# Reshaping a minibinder for a Flavobacteriales AMP-dependent synthetase/ligase

The starting design is a 65-residue minibinder with two helices and three strands. It sits against an AMP-dependent synthetase/ligase domain-containing protein from Flavobacteriales, and the sequence shown may be just one domain of that target.

Target: MFCNVIGDGQKMPAAIIQPSFDFIKEWAVIHGIDVGKSNEAIISNEKVIERIQAEIDTLNEKFGNWEKIKRFELTPDVWSIEGGQLTPTLKLKRKIVMEKYIDLFHKIYG

Starting binder: PPDEWVAVVFSEGPPSKREKRWIRRMKKANKKLRKKFLNRIFILSPSGKILLAFMPKSEAKALLQ

The predicted pose of the binder on its target:
């Protein structure tokens, strides 16, 4: 079962996030932050991570501990439906998304 | 044009009553995100059965159940 790679049910929800790279570049210029030029550099930048953590913290404010997004990983991928990763059935689309990001979910859950 | 987000639920079987409540609460929390820094969020439930995807409405429509 592919979906069981993540671990048992005592963990909290986890997220994989594709940042808005165009917006982050604009934001970085305004605030004098050097985020680098590549998407890989942007997702590794501590100030970028901290800013996205603040958004997650805002979402988490009203949730109980088991409902909170406890950990997240950023992806440098610019994933789109036009890129042909998706098919019409939702089950197959979940499989494709999970296969693309399973290593990141493993990193979150260990 | 404004980048409106919606949620798509991917499930490997019927969600439990607890999972349905969690999905509903996560969809409601979508309004709290300041989405300008984020294009997509994929949230995996602890069991691994539910993948909740927040993404632009145009992409979600292409995914339609």
């Amino acid at each position: 079962m592919f979906c069981n790679v993540i671990g048992d049910g005592q963990k909290m929800p986890a997220a994989i996030i594709q940042p808005s790279f165009d917006f982050i570049k604009e934001w970085a210029v305004i605030h004098g932050i050097d985020v680098g030029k590549s998407n890989e550099a942007i997702i590794s930048n501590e100030k970028v991570i901290e800013r996205i953590q603040a958004e997650i913290d805002t979402l988490n404010e009203k949730f109980g501990n088991w409902e909170k997004i406890k950990r997240f990983e950023l992806t440098p991928d610019v994933w789109s439906i036009e890129g042909g990763q998706l098919t019409p059935t939702l089950k197959l689309k979940r499989k494709i998304v999970m296969e693309k990001y399973i290593d990141l979910f493993h990193k979150i859950y260990g | 044009p404004p980048d409106e987000w919606v949620a798509v639920v991917f499930s490997e079987g019927p969600p439990s009553k607890r999972e349905k409540r969690w999905i509903r609460r996560m969809k409601k929390a979508n309004k709290k995100l300041r989405k300008k820094f984020l294009n997509r969020i994929f949230i995996l439930s602890p069991s691994g059965k539910i993948l909740l995807a927040f993404m632009p409405k145009s992409e979600a429509k292409a995914l339609l159940q």

The binder's second strand pairs with target A14, I16 and Q18 through backbone hydrogen bonds. Its first helix lies against target L59, F63 and E67, the following loop reaches target F23 and W27, and its second helix meets target I81 and K93.

Every structure and binding verdict here comes from computation, not experiment. Each candidate adds mutations to the baseline, the best design so far. Residues belong to the binder unless marked as the target's.

## 1. What does P46V do?

P46, just past the second strand, rests on target K11, M12 and P13. Valine is expected to hurt badly, leaving no reliable bound pose. Proline's rigid ring may hold this turn in shape.

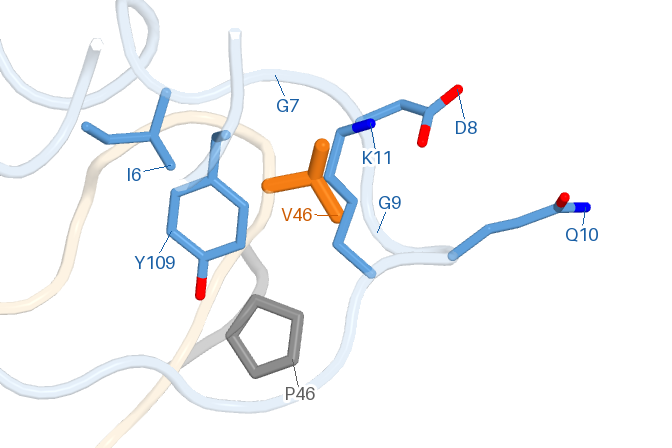
P46V overlaid on the earlier pose near target I6, K11 and Y109, with the old side chain gray, the new one orange and target residues blue. Dashes in these pictures mark polar contacts in a single prediction; the text follows the consensus of the predictions, so the two can differ.

## 2. How does L44I fare?

L44 hydrogen-bonds to target A14 through its backbone and touches target I6 and F105. Isoleucine is expected to make little difference. It keeps the bond and the F105 contact, which may be enough, though the second helix loses some packing.

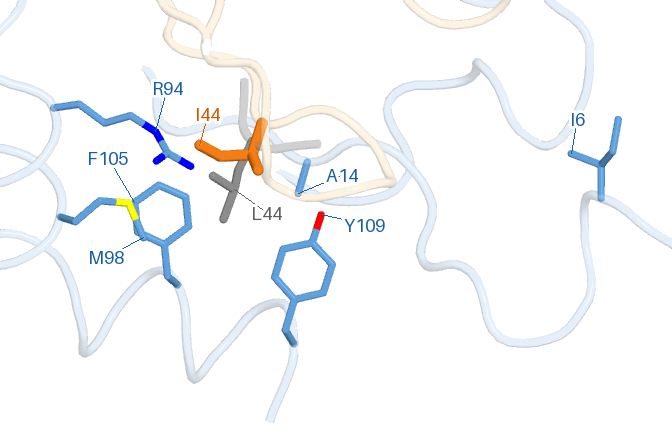
L44I with target I6, A14 and F105.

## 3. What about K36E?

K36 lies against target F23, and its backbone bonds to target S20. The charge reversal is expected to help, and becomes the baseline. Both contacts persist, so they do not explain the gain. Trimming the positive charge of a lysine- and arginine-rich stretch might contribute.

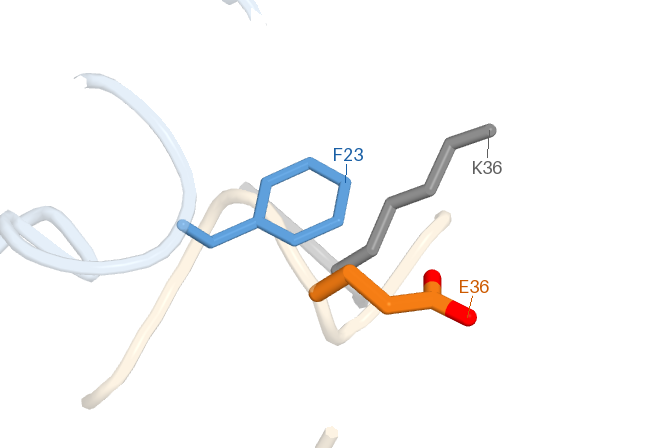
K36E beside target F23.

## 4. What happens with F37M?

F37 nestles among target F23, I24, W27 and R51, with a backbone bond to target S20. The expected effect is negligible, and the baseline stands. Methionine reaches the same residues, suggesting that a long hydrophobic chain can substitute for the ring.

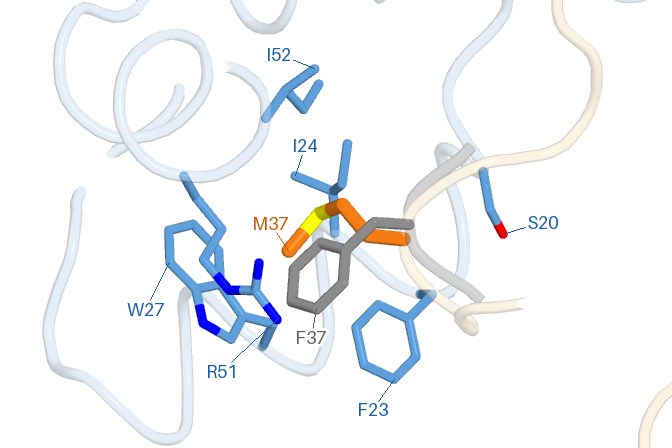
F37M among target F23, I24, W27 and R51.

## 5. How does N30F/F37Y compare?

N30, in the first helix, only grazes target L59, while F37 fills the pocket just described. This pair is expected to help, and both mutations carry forward. F30 finds no steady partner, but Y37 adds hydrogen bonds to target W27 and R51. Its hydroxyl plausibly suits the pocket's polar groups, though neither mutation is tested alone.

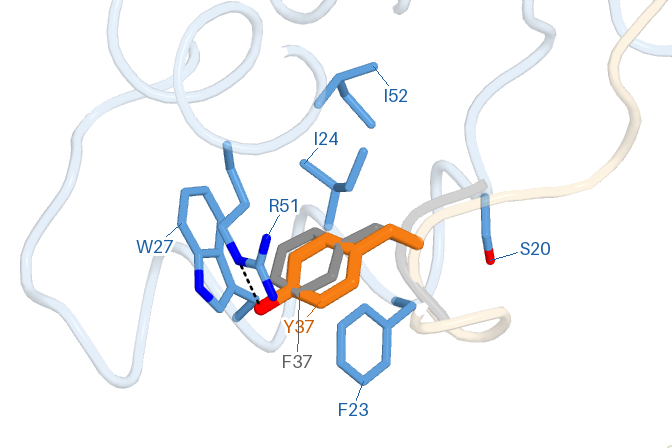
F37Y with target S20, F23, W27 and R51.

## 6. What comes of E59R/Q65E?

E59, in the second helix, brushes target L86, and the terminal Q65 brushes target L90. Predicted binding hardly moves, so neither mutation is kept. R59 skims target W79 and I81, and E65 skims target P88, probably too lightly to matter.

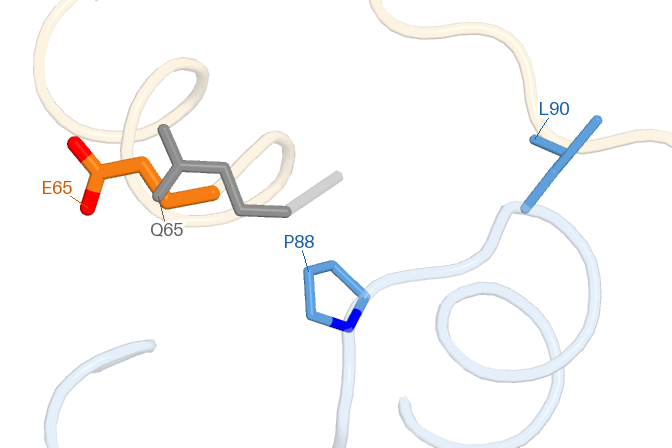
Q65E near target P88 and L90.

## 7. What does L38I/L44V do?

L38 sits loosely by target residues I17 to S20 and I52, and L44 contacts target I6 and F105. Together the mutations are expected to hurt. I38 settles against target I17, and V44 meets target F2 and F105, so the contacts offer no clear explanation. Valine may be too short to fill the site well.

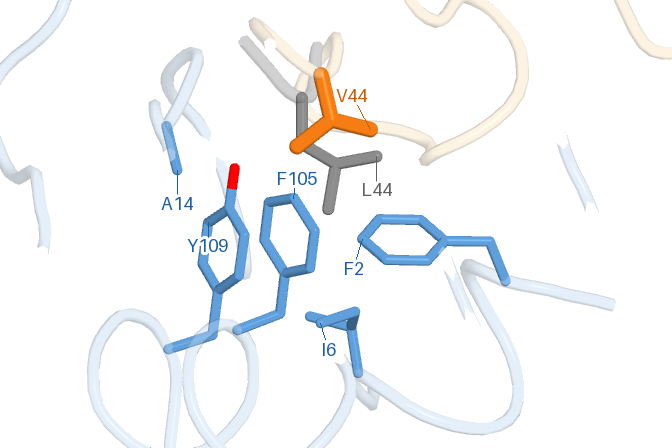
L44V with target F2, I6, A14 and F105.

## 8. How does E12M/L44W fare?

Loop residue E12 barely reaches target F2 and C3, while L44 rests on target I6 and F105. The combination is expected to hurt severely. Yet M12 gains target M98, and W44 touches target M98, Y101, I102 and F105. The bulky indole may distort the fit despite its wider reach, though E12M could share the blame.

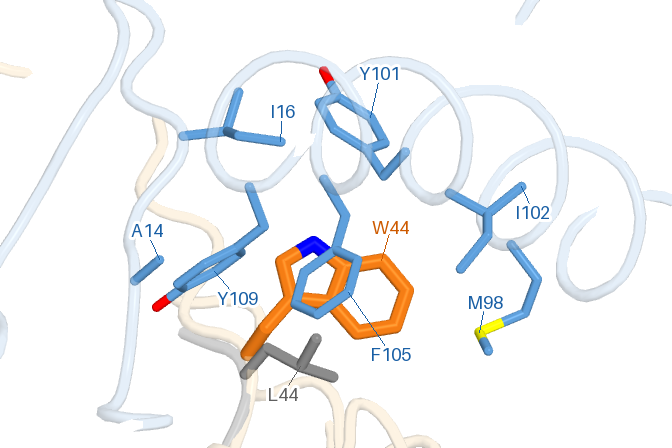
L44W against target M98, Y101, I102 and F105.

## 9. What about R34Q/R40L?

R34 contacts target E55 but lies near the like-charged target R51. R40, on the second strand, hydrogen-bonds to target Q18 and leans on target W79. These mutations are expected to help, and the baseline takes on both.

Q34 now hydrogen-bonds to target R51. L40 gives up a side-chain bond but keeps the strand pairing and packing, while F42 and M55 pick up target L92. Relieved repulsion and a better hydrophobic fit are both plausible causes, and the pair cannot separate them.

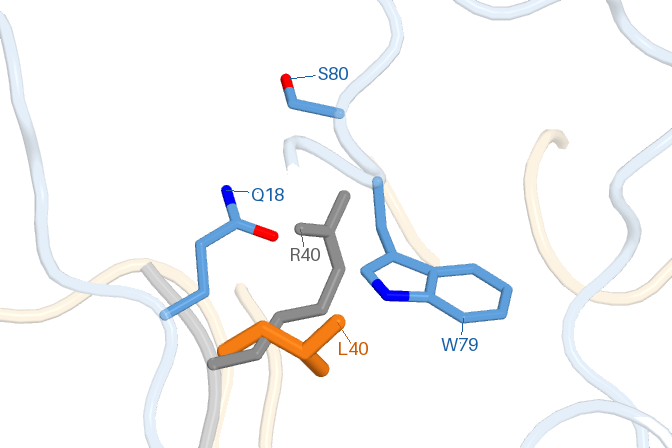
R40L beside target Q18, W79 and S80.

## 10. What happens with K32D/L38N?

K32 lightly touches target T58 and K62, and L38 remains loosely placed near target I17 and I52. The pair is expected to hurt a great deal. D32 forms a salt bridge with target K62, but N38 only skims target S20, and the backbone bonds of Q34 and Y37 to the target disappear. Losing leucine may unsettle the whole loop.

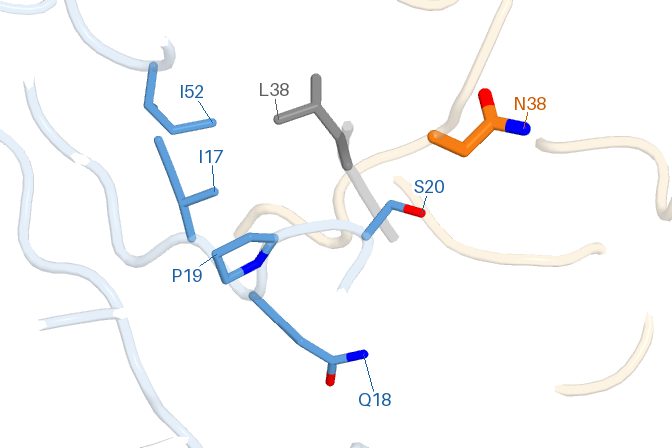
L38N near target I17, S20 and I52.

## 11. How does F10D/A62V compare?

F10, on the first strand, covers target L92, K93 and R94, and A62 touches target I81. Here the change is expected to hurt. V62 keeps its partner, while D10 trades the ring's packing for a salt bridge to target R94. That charge pair may be poor compensation for lost nonpolar surface.

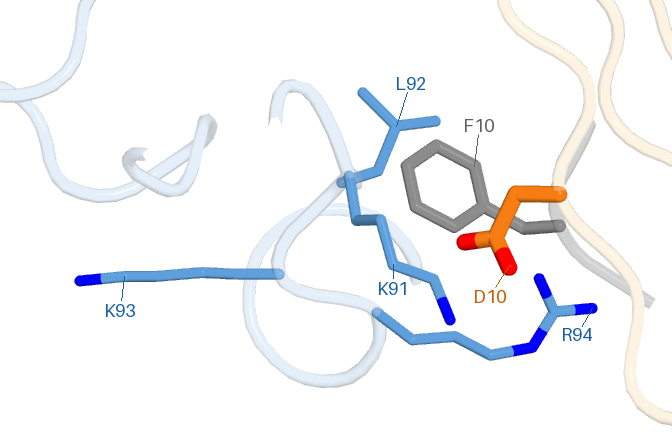
F10D alongside target L92, K93 and R94.

## 12. What does A53W do?

A53, on the third strand, has no steady contact with the target. Tryptophan is expected to hurt sharply. It reaches target V97, but F42 and M55 lose target L92, and L51 loses target R94. The large ring probably wedges the surfaces apart.

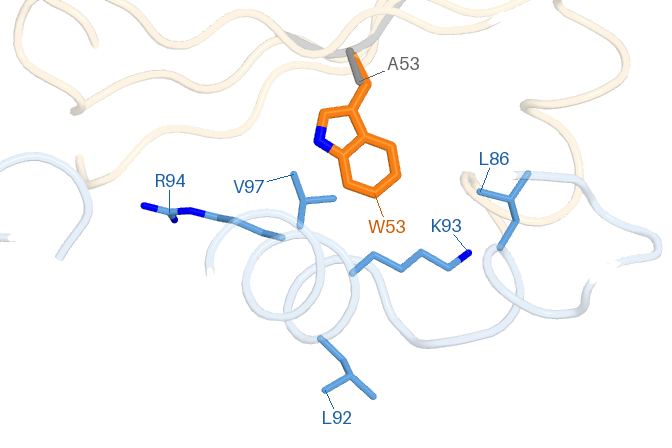
A53W near target L92, R94 and V97.

## 13. What comes of L44W/L63W?

L44 now sits on target M98 and F105. L63 packs against target W79 and L92, and its backbone bonds to the latter. The two tryptophans are expected to hurt heavily. W44 touches target Y101 and F105, while W63 moves to target V97 and loses the backbone bond. Crowding at either site could explain why F10 and F42 also leave target L92.

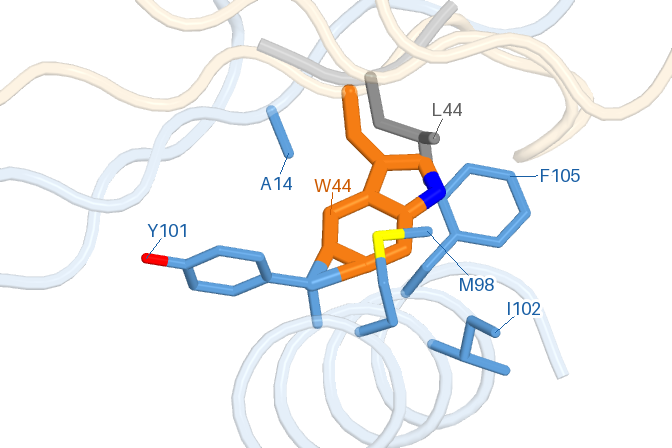
L44W with target A14, Y101 and F105.

## 14. How does L44K/L64F fare?

L44 contacts target M98 and F105, and L64 contacts target L92. This candidate is expected to hurt. K44 loses target M98, F64 shifts to target R94, and F10 sheds some packing. A charge probably suits the hydrophobic site at 44 poorly, although L64F may also contribute.

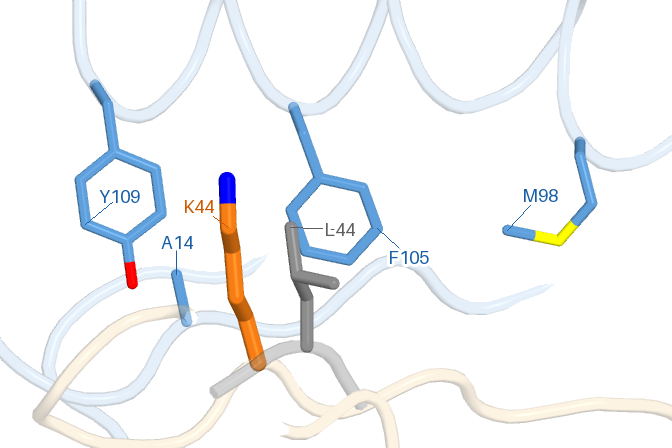
L44K near target A14, M98 and F105.

## 15. What about Y37Q?

Y37 packs among target F23, W27 and R51, hydrogen-bonding to the last two. Glutamine is expected to hurt greatly. It retains only target F23 and the backbone bond to target S20, and the first helix loses contacts too. Since methionine matches phenylalanine here, the pocket seems to need hydrophobic bulk, aromatic or not.

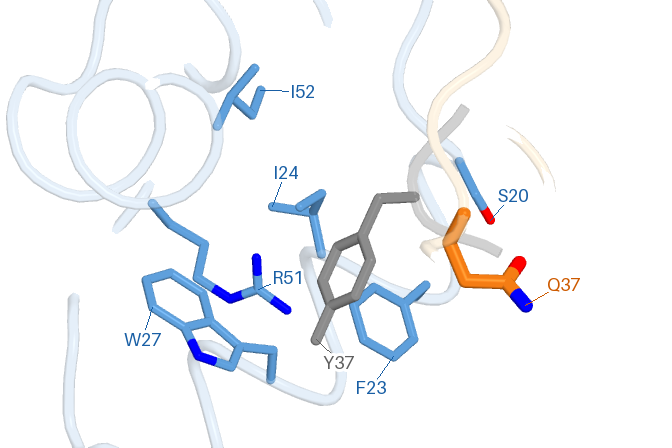
Y37Q among target S20, F23, W27 and R51.

## 16. What happens with F42P?

F42 pairs with the backbone of target I16, and its ring touches target I16, W79, L92, V97 and Y101. Proline is expected to hurt drastically, and no dependable pose emerges. It lacks both the aromatic ring and a backbone NH, so packing and strand pairing likely fail together.

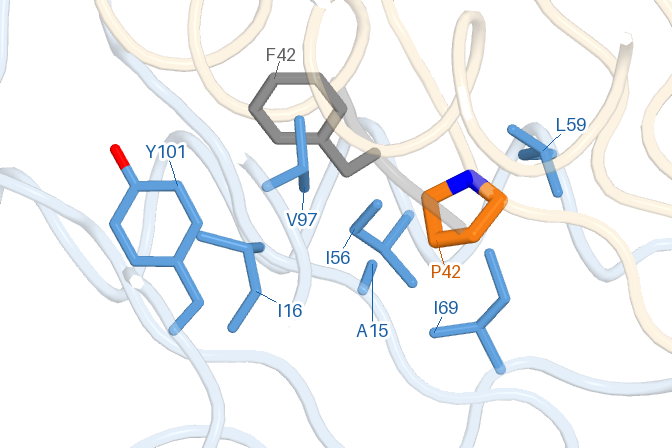
F42P overlaid on the earlier pose near target I16, V97 and Y101.

## 17. How does K49M/Q65E compare?

Loop residue K49 grazes target R94, and Q65 now rests on target K91. These mutations are expected to hurt. M49 barely meets target F2 and C3, E65 loosens from target K91, and F42, M55 and L63 each lose a contact. The cause is unclear, since Q65E also appears in a neutral pair on an earlier baseline.

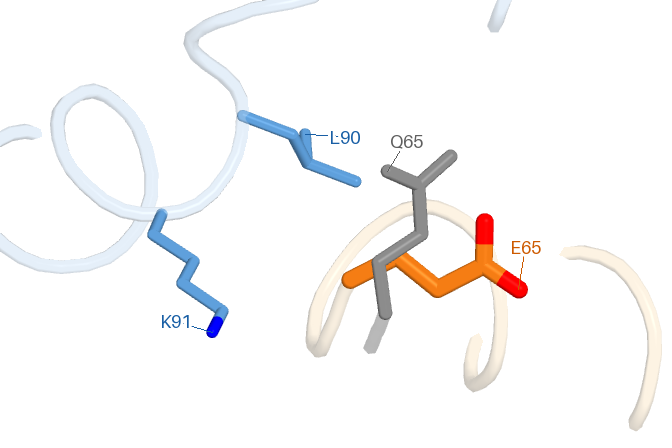
Q65E beside target L90 and K91.

## 18. What does I41W/L63E do?

I41, on the second strand, touches target I17, while L63 holds target W79 and L92. The pair is expected to hurt substantially. W41 extends to target I56 and L59, but E63 merely brushes target T89 and L90, and L64 loses target L92. Glutamate may dislodge the helix from its hydrophobic patch, or W41 may crowd the strand.

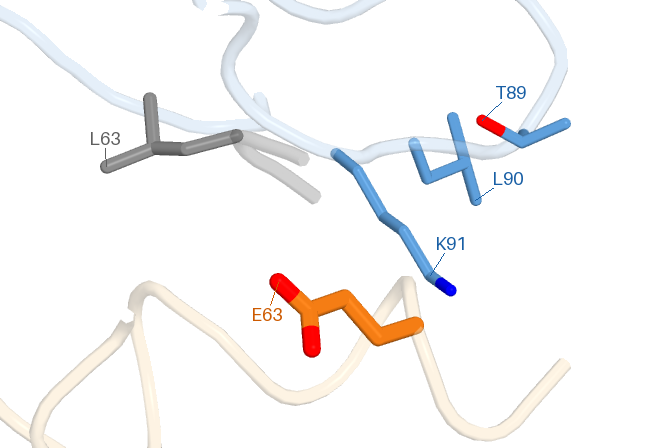
L63E near target T89, L90 and K91, with the old binder overlaid on the new pose.

## 19. How does E12K fare?

In this baseline, E12 packs against target R94 and forms a salt bridge with it. Lysine is expected to hurt. K12 has no lasting contact, and F10 loses target L92 and K93. Replacing attraction with repulsion likely pushes this edge away.

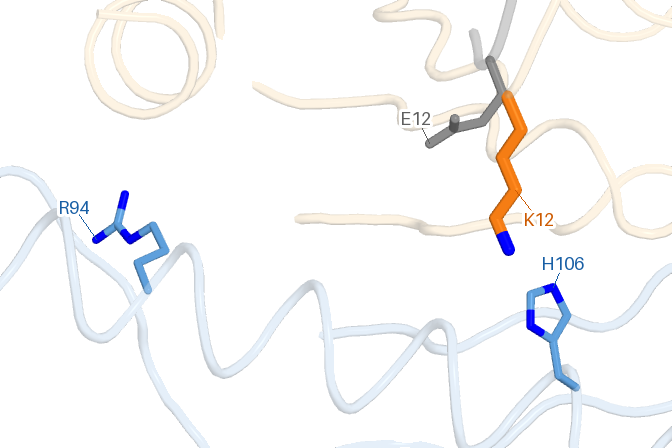
E12K near target R94 and H106.

## The design and what this target wants

The best design is candidate 9, carrying N30F/R34Q/K36E/F37Y/R40L, and its predicted binding is far better than the start's.

Final binder: PPDEWVAVVFSEGPPSKREKRWIRRMKKAFKKLQKEYLNLIFILSPSGKILLAFMPKSEAKALLQ

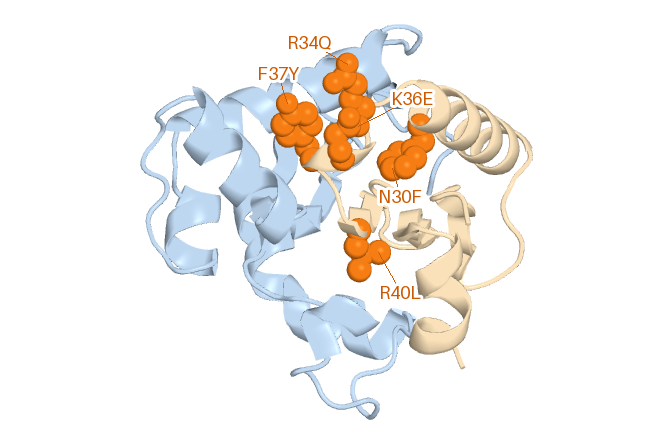
The final complex, with the target pale blue, the binder pale orange and the side chains that differ from the start as orange spheres.

The predictions favor an intact second strand paired with target A14, I16 and Q18. Along it, they favor phenylalanine at 42, a medium hydrophobic residue such as leucine or isoleucine at 44, and proline in the turn at 46.

Position 37 calls for a large, mostly hydrophobic side chain among target F23, W27 and R51, with tyrosine adding hydrogen bonds. The favored design also has less positive charge nearby, with Q34, E36 and L40, although only K36E is tested alone. Around target L92, the models prefer the hydrophobic cluster of F10, F42, M55, L63 and L64, with an acidic residue at 12 facing target R94.

The predictions disfavor proline at 42, glutamine at 37, lysine at 12 and tryptophan at 53. Evidence from paired mutations also cautions against tryptophan at 41, 44 or 63, and against polar or charged replacements at 10, 38, 44 or 63. A new contact or salt bridge is not expected to pay off if it disturbs the packing around it.